# Mutating a minibinder against a Bifidobacterium DUF86 protein

The target is a DUF86 domain-containing protein from Bifidobacterium.

Target sequence: MSRGEKDAVHLAAMLRYLNLASSFIGEMTFDEFSDESHVQTQFAVAMAIAQVGEHVKGLSREFRSDESSVDWREIAGTRDWLVHKYDEVDLRILYGSVVNDTPALVELIESLLEEDSVDFGPVAKLDDITTPLPSEEN

Starting minibinder: SLAEEYRAALEELLQPFADWFAGEPEALREIVRELFEDLAAAGDDDKALNEAFKTFFRKLKEYRESQ

The two are predicted to dock like this:
């Protein structure tokens, strides 16, 4: 799979998990989301965002560099949060990242995926900048 | 149904979850194992499912405070 095709696979997965996170919250206010009767939903949202973070790690460095408006590093770190820092998690930050930040990220990803394979041609041309396929020797 | 769709999405998210803890200390892995046991026992009982996650996060907090 080419680098551009790998990026597209990761972007499609990210889109799916972002939409899941939004769906889990639905129309909940923060007070509803943070209530102890919704811990299952808090977990589901956190896991969905963690999956987005795992797919960010799979994106090419060229792609992430080109989309510098997104703080990819912050998104990628969510798994460590669940394992090591859950009691320090600010549920308001988690809620806000979904409610406030996800719509813009979804729109960006949708526009990138709506570009045909021709538009991923520039991503394939980025292979000319010397980054080999991850699984191949150089 | 909507509830079934929600549950299916949650189960999908849980599949990679145990693997995330594979390199962690035994005590932490046991906490994760207990979560999965509690989820299995809860079945379709939404209240029991929520209690399973509450117990899980409480144990994580206690574990971390003991470190």
């Amino acid at each position: 799979m080419s680098r551009g095709e790998k990026d597209a696979v990761h972007l499609a997965a990210m889109l799916r998990y972002l939409n899941l996170a939004s769906s889990f919250i639905g129309e909940m206010t923060f007070d509803e989301f943070s209530d102890e009767s919704h811990v299952q939903t808090q977990f589901a949202v956190a896991m969905a965002i963690a999956q987005v973070g795992e797919h960010v790690k799979g994106l090419s460095r060229e792609f992430r560099s080109d989309e510098s408006s997104v703080d990819w590093r912050e998104i990628a770190g969510t798994r460590d949060w669940l394992v090591h820092k859950y009691d320090e998690v600010d549920l308001r930050i988690l809620y806000g990242s979904v409610v406030n930040d996800t719509p813009a990220l979804v729109e960006l990803i949708e526009s990138l995926l709506e570009e045909d394979s021709v538009d991923f041609g520039p991503v394939a041309k980025l292979d000319d900048i010397t980054t080999p396929l991850p699984s191949e020797e150089n | 149904s909507l509830a079934e769709e929600y549950r299916a999405a949650l189960e999908e998210l849980l599949q990679p979850f145990a693997d995330w803890f594979a390199g962690e200390p035994e005590a932490l892995r046991e906490i994760v194992r207990e979560l999965f046991e509690d989820l299995a026992a809860a079945g379709d009982d939404d209240k029991a499912l929520n209690e399973a996650f509450k117990t899980f996060f409480r144990k994580l907090k206690e574990y971390r405070e003991s470190q």

Every structure and binding outcome here is a computed prediction, and none comes from a laboratory measurement.

## L10T and N50S

Q: Binder L10, in helix 1, rests against target Q40, F43 and A44. Binder N50, in helix 3, hydrogen-bonds to the target backbone at E36, S37, V39 and Q40. What do L10T and N50S do?

A: Predicted affinity falls sharply, and the mutant cannot be placed reliably on the target. Threonine probably gives up hydrophobic contact and serine may not reach the backbone, but their effects cannot be separated. The starting design remains the current lead.

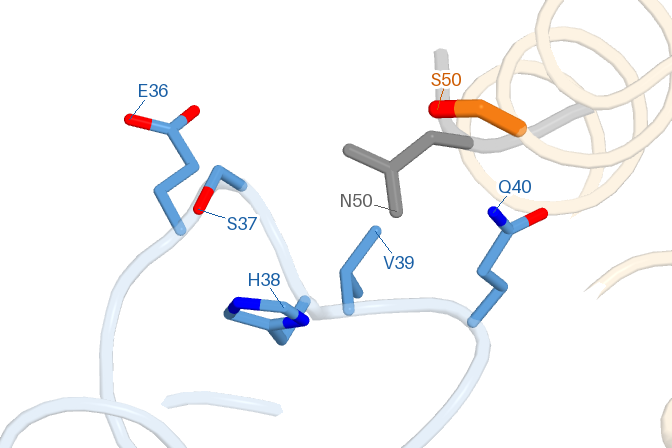
N50S beside target E36 through Q40, with the old side chain in gray, the new one in orange and target residues in blue. Dashes in these pictures mark polar contacts in a single prediction; the text goes by what most predictions agree on, which may be fewer bonds.

## A9F

Q: Binder A9, in helix 1, touches target L20 and F24. What happens when A9F adds an aromatic ring?

A: Predicted affinity increases, and this mutant becomes the current lead. F9 keeps those contacts and reaches target Y17, A44, M47 and A48, while binder L13 gives up target Y17, F24 and A44. A larger hydrophobic side chain likely covers this mostly nonpolar patch better than a methyl group.

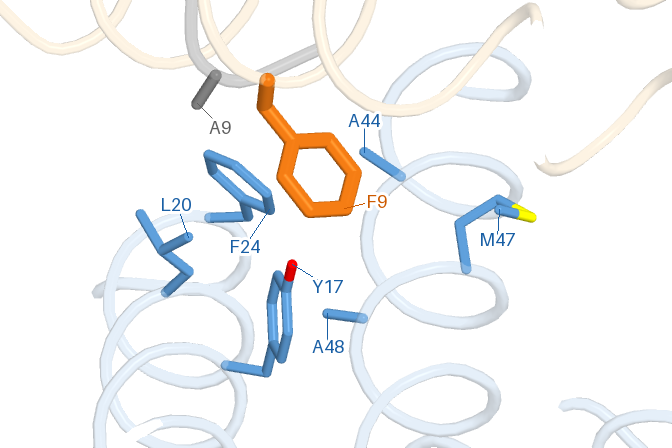
A9F among target Y17, L20, F24, A44, M47 and A48.

## W20L and F53M

Q: Binder W20, in helix 1, lies against target M47, A50, E54, R79 and V83, and binder F53, in helix 3, against target V39, Q40 and F43. How do W20L and F53M fare?

A: Predicted binding is greatly reduced. M53 keeps the same partners, but binder L20 retains only target E54 and R79, with a backbone hydrogen bond to the latter. Losing tryptophan's broad hydrophobic surface is a plausible cause, though F53M may contribute.

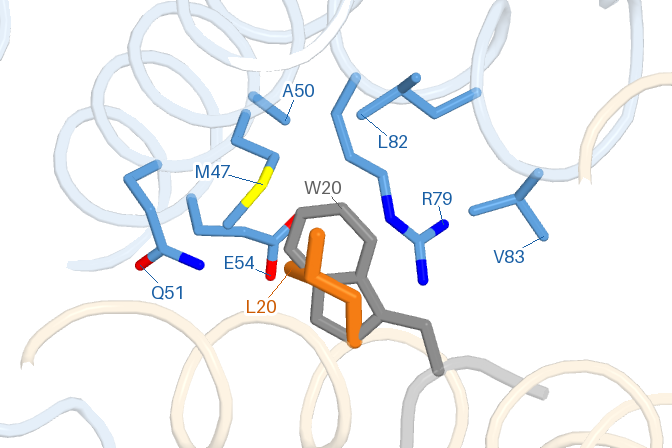
W20L with target M47, A50, E54, R79 and V83.

## R64S

Q: Binder R64, late in helix 3, forms a salt bridge with target D87 and a hydrogen bond to the backbone of target H84. What does R64S do?

A: Predicted binding is essentially unchanged, and the current lead keeps R64. Serine only grazes target D87. Arginine's polar bonds may bring little net benefit because water competes for the same groups.

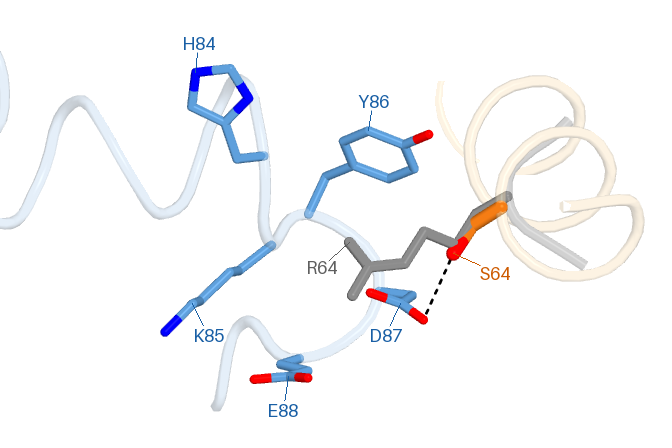
R64S beside target H84 through E88.

## Y6D, R29Q and R64S

Q: Binder Y6, in helix 1, contacts target F24, T41 and A44. Binder R29, in helix 2, has no lasting target contact, and R64 pairs with target D87. What follows from Y6D, R29Q and R64S?

A: Predicted affinity decreases. D6 hydrogen-bonds to target S23 and keeps F24 but loses T41 and A44, while binder Q29 and S64 have no stable partners. Since R64S alone is neutral, the likeliest cause is a short, charged residue beside a hydrophobic surface.

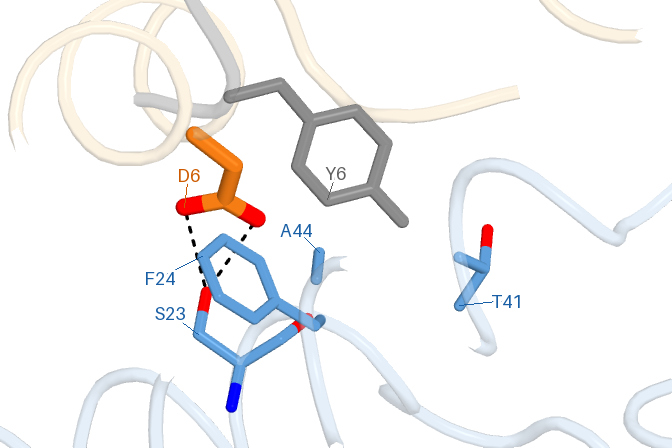
Y6D with target S23, F24, T41 and A44.

## E12W

Q: Binder E12, in helix 1, makes a salt bridge with target R16 and a hydrogen bond with target Y17. How does E12W compare?

A: Predicted affinity is much lower. Tryptophan touches target Y17, I129 and T130, but both polar bonds disappear. This site appears to favor a negative charge opposite the target's arginine over extra bulk.

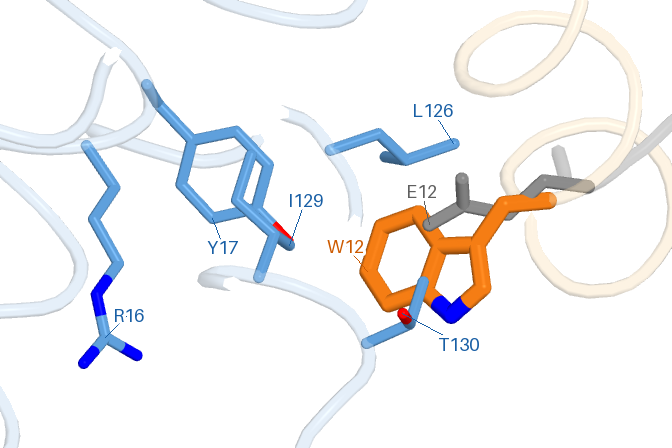
E12W near target R16, Y17, I129 and T130.

## F9L and F17L

Q: Binder F9 covers the patch around target F24, and binder F17, also in helix 1, meets target F43, M47 and L82. What comes of F9L and F17L?

A: Predicted binding stays about the same, so the current lead stands. L9 holds only target Y17 and F24, and L17 keeps target F43 and M47. Leucine apparently supplies enough hydrophobic bulk at both positions despite its shorter reach.

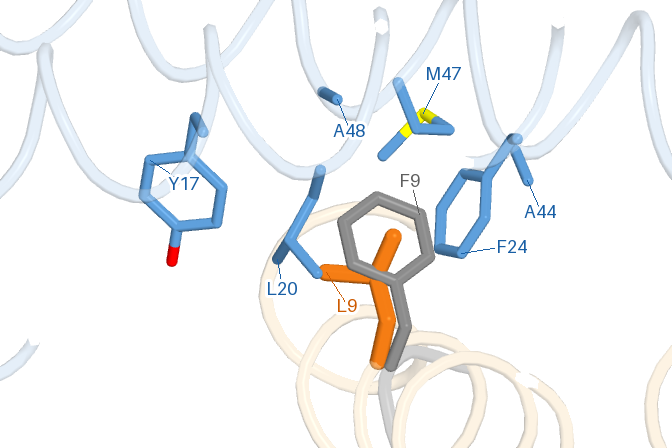
F9L among target Y17, L20, F24, A44, M47 and A48.

## F53S, K61R and R64Q

Q: Along binder helix 3, F53 sits against target V39, Q40 and F43, K61 brushes target Y86, and R64 pairs with target D87. What do F53S, K61R and R64Q do?

A: Predicted affinity falls steeply. S53 loses target F43, R61 skims target Y86 and D87, and Q64 contacts both, hydrogen-bonding to Y86. Binder L10 also loses target F43, while binder L35 and F56 pick it up. Disturbed packing around that ring is a likely cause, though no replacement is isolated.

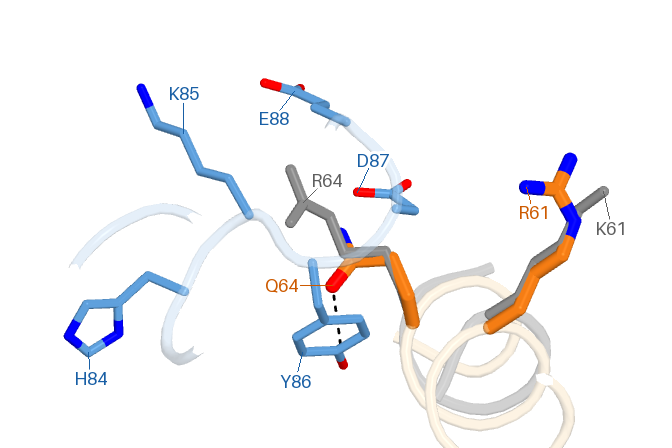
R64Q and K61R beside target H84 through E88.

## E5K and F9A

Q: In binder helix 1, E5 lightly touches target L20 and F24, part of the patch under binder F9. What is the effect of E5K with F9A?

A: Predicted binding is reduced. K5 makes no lasting contact and A9 reaches only target F24, although binder L13 returns to the patch. This fits a need for hydrophobic bulk at position 9, but the charge reversal may also matter.

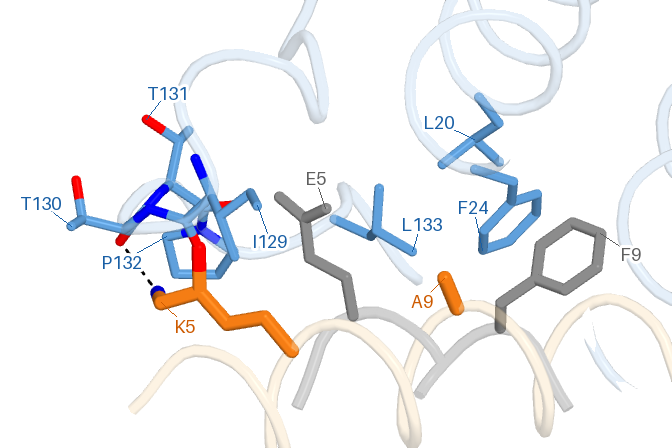
F9A and E5K with target L20, F24 and I129 through L133, the old binder overlaid on the new pose.

## F17L and L49R

Q: Binder F17 meets target F43, M47 and L82, while binder L49, in helix 3, just reaches target Q40. How do F17L and L49R fare?

A: Predicted affinity holds roughly level, and neither replacement is kept. R49 hydrogen-bonds to target Q40, and L17 loses target L82, which binder W20 now contacts. The changes may each be small, or they may offset one another.

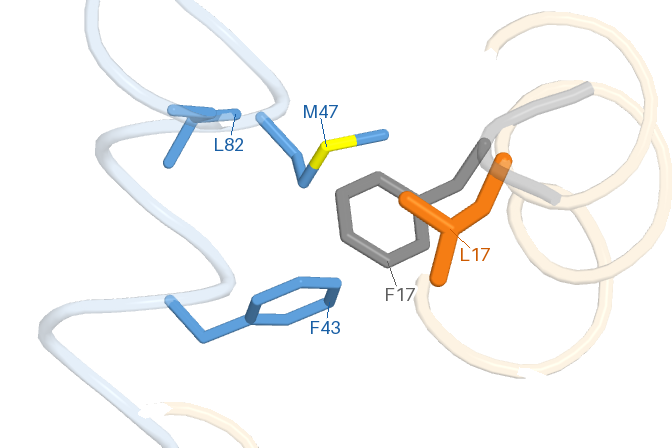
F17L with target F43, M47 and L82.

## F9A, W20Y and E51S

Q: Binder F9 covers target F24 and its neighbors, and W20 bridges target M47, R79 and V83. Binder E51, in helix 3, has no regular partner. What happens with F9A, W20Y and E51S?

A: Predicted affinity is lower. Y20 preserves much of tryptophan's packing and hydrogen-bonds to target Q51, S51 stays unengaged, and A9 touches only target F24. Alanine at position 9 could account for the loss, as it undoes the earlier gain, so tyrosine's own effect remains unclear.

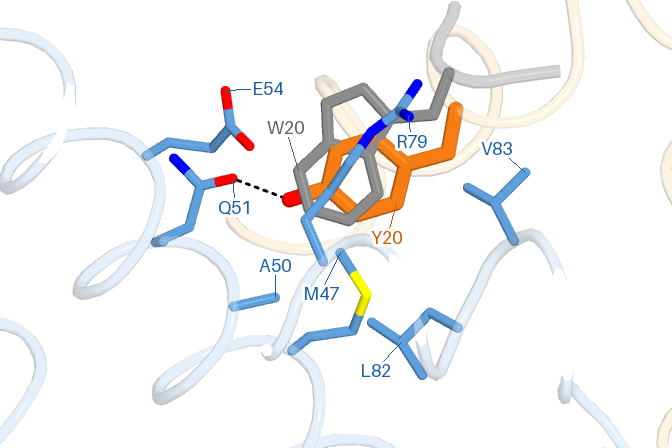
W20Y with target M47, A50, Q51, R79, L82 and V83.

## Y6M, D19R and F21Y

Q: In binder helix 1, Y6 contacts target F24, T41 and A44, D19 has no persistent partner, and F21 touches target V83. What do Y6M, D19R and F21Y do?

A: Predicted affinity rises, and all three replacements join the current lead. M6 keeps the old contacts and adds target Q40, which binder L10 and L49 now also rest against. R19 remains unengaged, and Y21 only skims target L82, V83 and Y86. Flexible methionine may allow closer packing around target Q40, but the gain belongs to the combination.

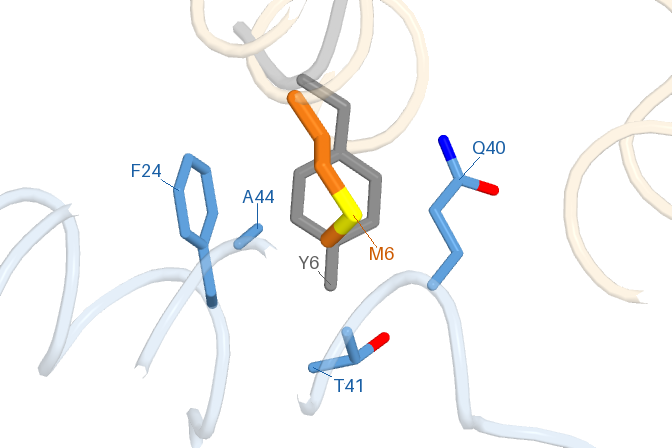
Y6M with target F24, Q40, T41 and A44.

## R7W and L49I

Q: Binder R7, in helix 1, grazes target Q40, and binder L49 leans on the same residue. What follows from R7W and L49I?

A: Predicted affinity decreases. W7 finds no stable partner, while I49 still contacts target Q40. These small contact changes do not explain the loss.

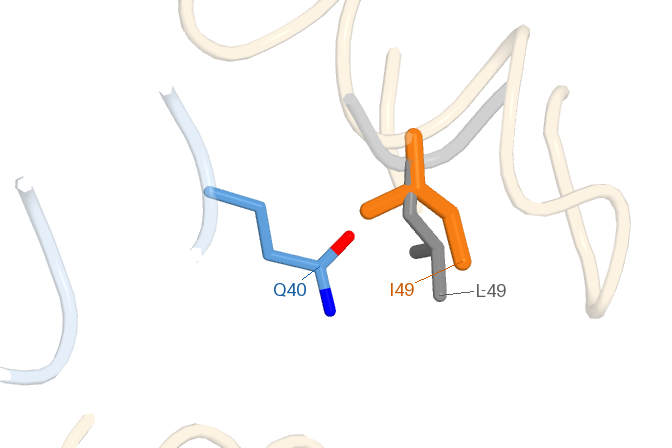
L49I beside target Q40.

## R7N, L49R and R64S

Q: Binder R7 and L49 lie by target Q40, and binder R64 pairs with target D87. How do R7N, L49R and R64S compare?

A: Predicted binding is about unchanged, and the current lead stays. N7 and R49 both hydrogen-bond to target Q40, while S64 touches target Y86 and the salt bridge is gone. The new hydrogen bonds may do little more than replace bonds to water.

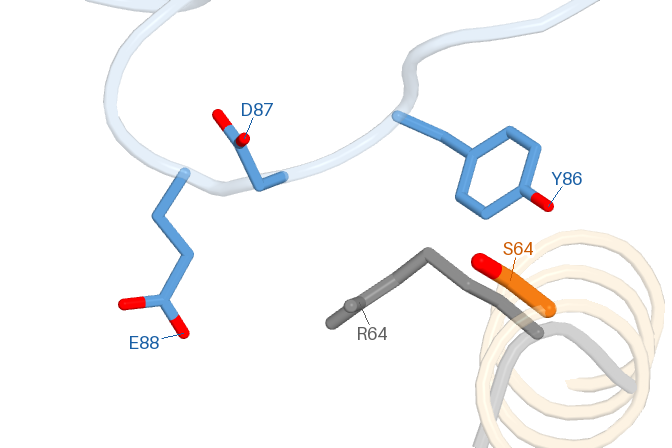
R64S near target Y86, D87 and E88.

## K54A and R64S

Q: Binder K54, in helix 3, contacts target V39 and forms a salt bridge with target E36, as R64 does with target D87. What is the effect of K54A with R64S?

A: Predicted affinity hardly moves, and the mutant is not carried forward. A54 keeps target V39, and S64 meets target Y86. Both salt bridges seem dispensable here.

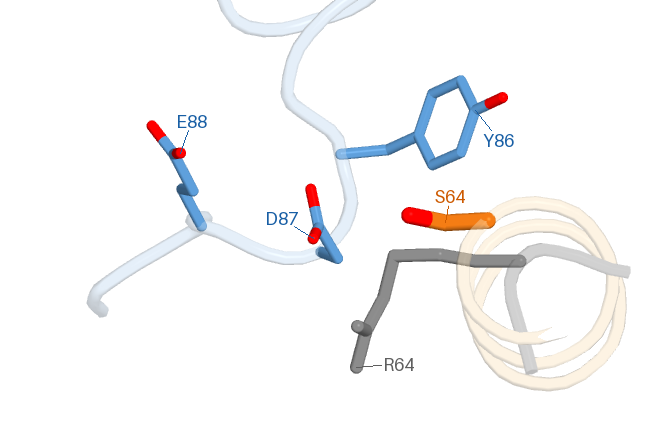
R64S alongside target Y86, D87 and E88.

## L10S, E24L and L60H

Q: Binder L10 rests on target Q40, F43 and A44. Binder E24, in a loop, brushes target V83 and H84, and L60, in helix 3, contacts target Y86. What do L10S, E24L and L60H do?

A: Predicted binding is greatly reduced, and the complex is too uncertain to read contacts from. This echoes the mutant containing L10T and suggests that position 10 needs a nonpolar side chain, though both mutants carry other replacements.

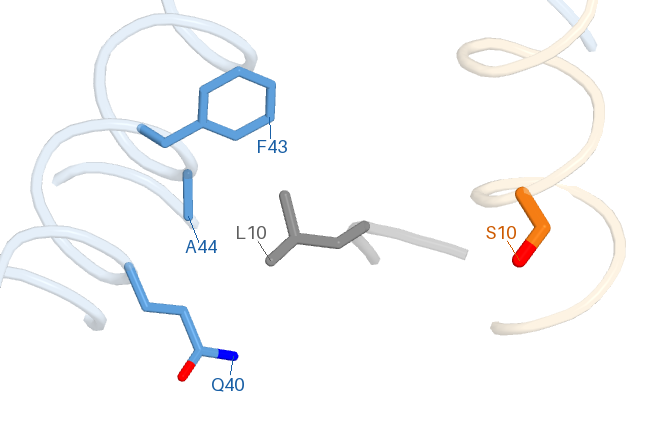
L10S with target Q40, F43 and A44, the mutant overlaid on the earlier design's pose.

## F17L and K54A

Q: Binder F17 now contacts target F43 and M47, and binder K54 meets target E36 and V39. What comes of F17L with K54A?

A: Predicted binding is effectively unchanged, leaving the current lead in place. L17 keeps both partners and A54 keeps target V39. Again, leucine appears sufficient at position 17, and the salt bridge to target E36 looks optional.

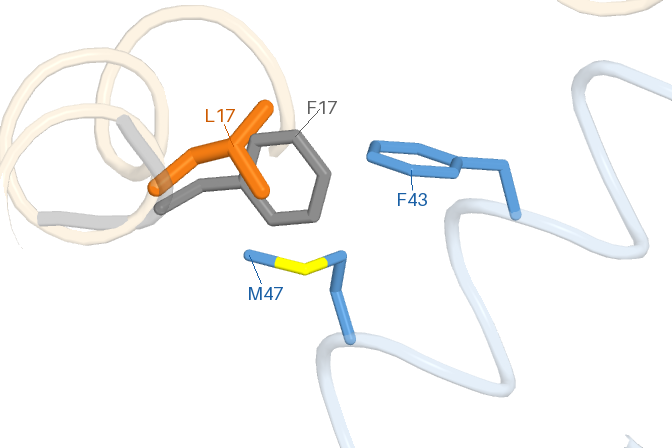
F17L with target F43 and M47.

## L10V and L49R

Q: Binder L10 lies against target Q40, F43 and A44, and binder L49 against target Q40. How do L10V and L49R fare?

A: Predicted affinity is higher, making this mutant the current lead. V10 keeps target Q40 and F43 but loses A44, and R49 adds a hydrogen bond to its contact with target Q40. Valine stays nonpolar, and its smaller size may suit this spot. Earlier mutants with L49R are neutral, which hints at valine or the pairing, but neither replacement is tested alone.

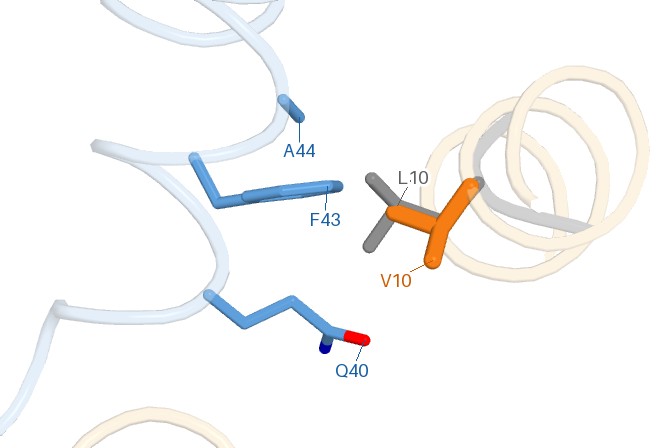
L10V with target Q40, F43 and A44.

## F9K and L60F

Q: Binder F9 covers target Y17, L20, F24, A44 and A48, and binder L60 touches target Y86. What happens with F9K and L60F?

A: Predicted affinity falls sharply, and no dependable binding arrangement emerges. Burying lysine's charge in a hydrophobic patch is probably costly, although the larger ring at position 60 may also interfere. The current lead stands.

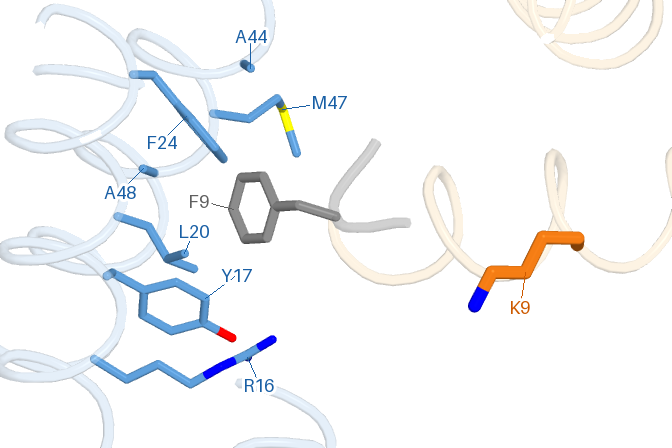
F9K with target Y17, L20, F24, A44 and A48, the mutant overlaid on the earlier design's pose.

## The final design

The best design overall carries Y6M, A9F, L10V, D19R, F21Y and L49R. Its predicted affinity is much higher than the starting design's, and its interface is modelled with confidence.

Final sequence: SLAEEMRAFVEELLQPFARWYAGEPEALREIVRELFEDLAAAGDDDKARNEAFKTFFRKLKEYRESQ

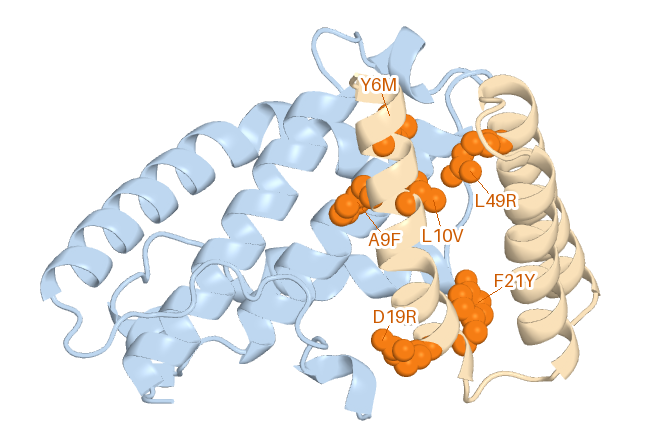
The final complex, with the target in pale blue, the binder in pale orange and side chains that differ from the start as orange spheres.

## What this target wants from a binder

The predictions favor a hydrophobic face built from binder helices 1 and 3. Position 9 gives the clearest evidence: the patch around target F24 prefers a sizeable nonpolar residue, with phenylalanine ahead of alanine and leucine apparently adequate. Methionine at 6 and valine at 10 belong to favored combinations, and position 17 accepts phenylalanine or leucine. Binder W20, over target M47 and V83, and binder F53, over target F43, look worth keeping, although they are only replaced alongside other residues.

Among polar contacts, the predictions favor binder E12 opposite target R16. Binder N50, which hydrogen-bonds to the target backbone, is prudent to retain, and binder R49 suits target Q40. The salt bridges from binder positions 54 and 64 add little to predicted affinity.

The mutants with lower predicted affinity suggest avoiding aspartate at 6, alanine or lysine at 9, small polar residues at 10 or 53, tryptophan at 12 and leucine at 20.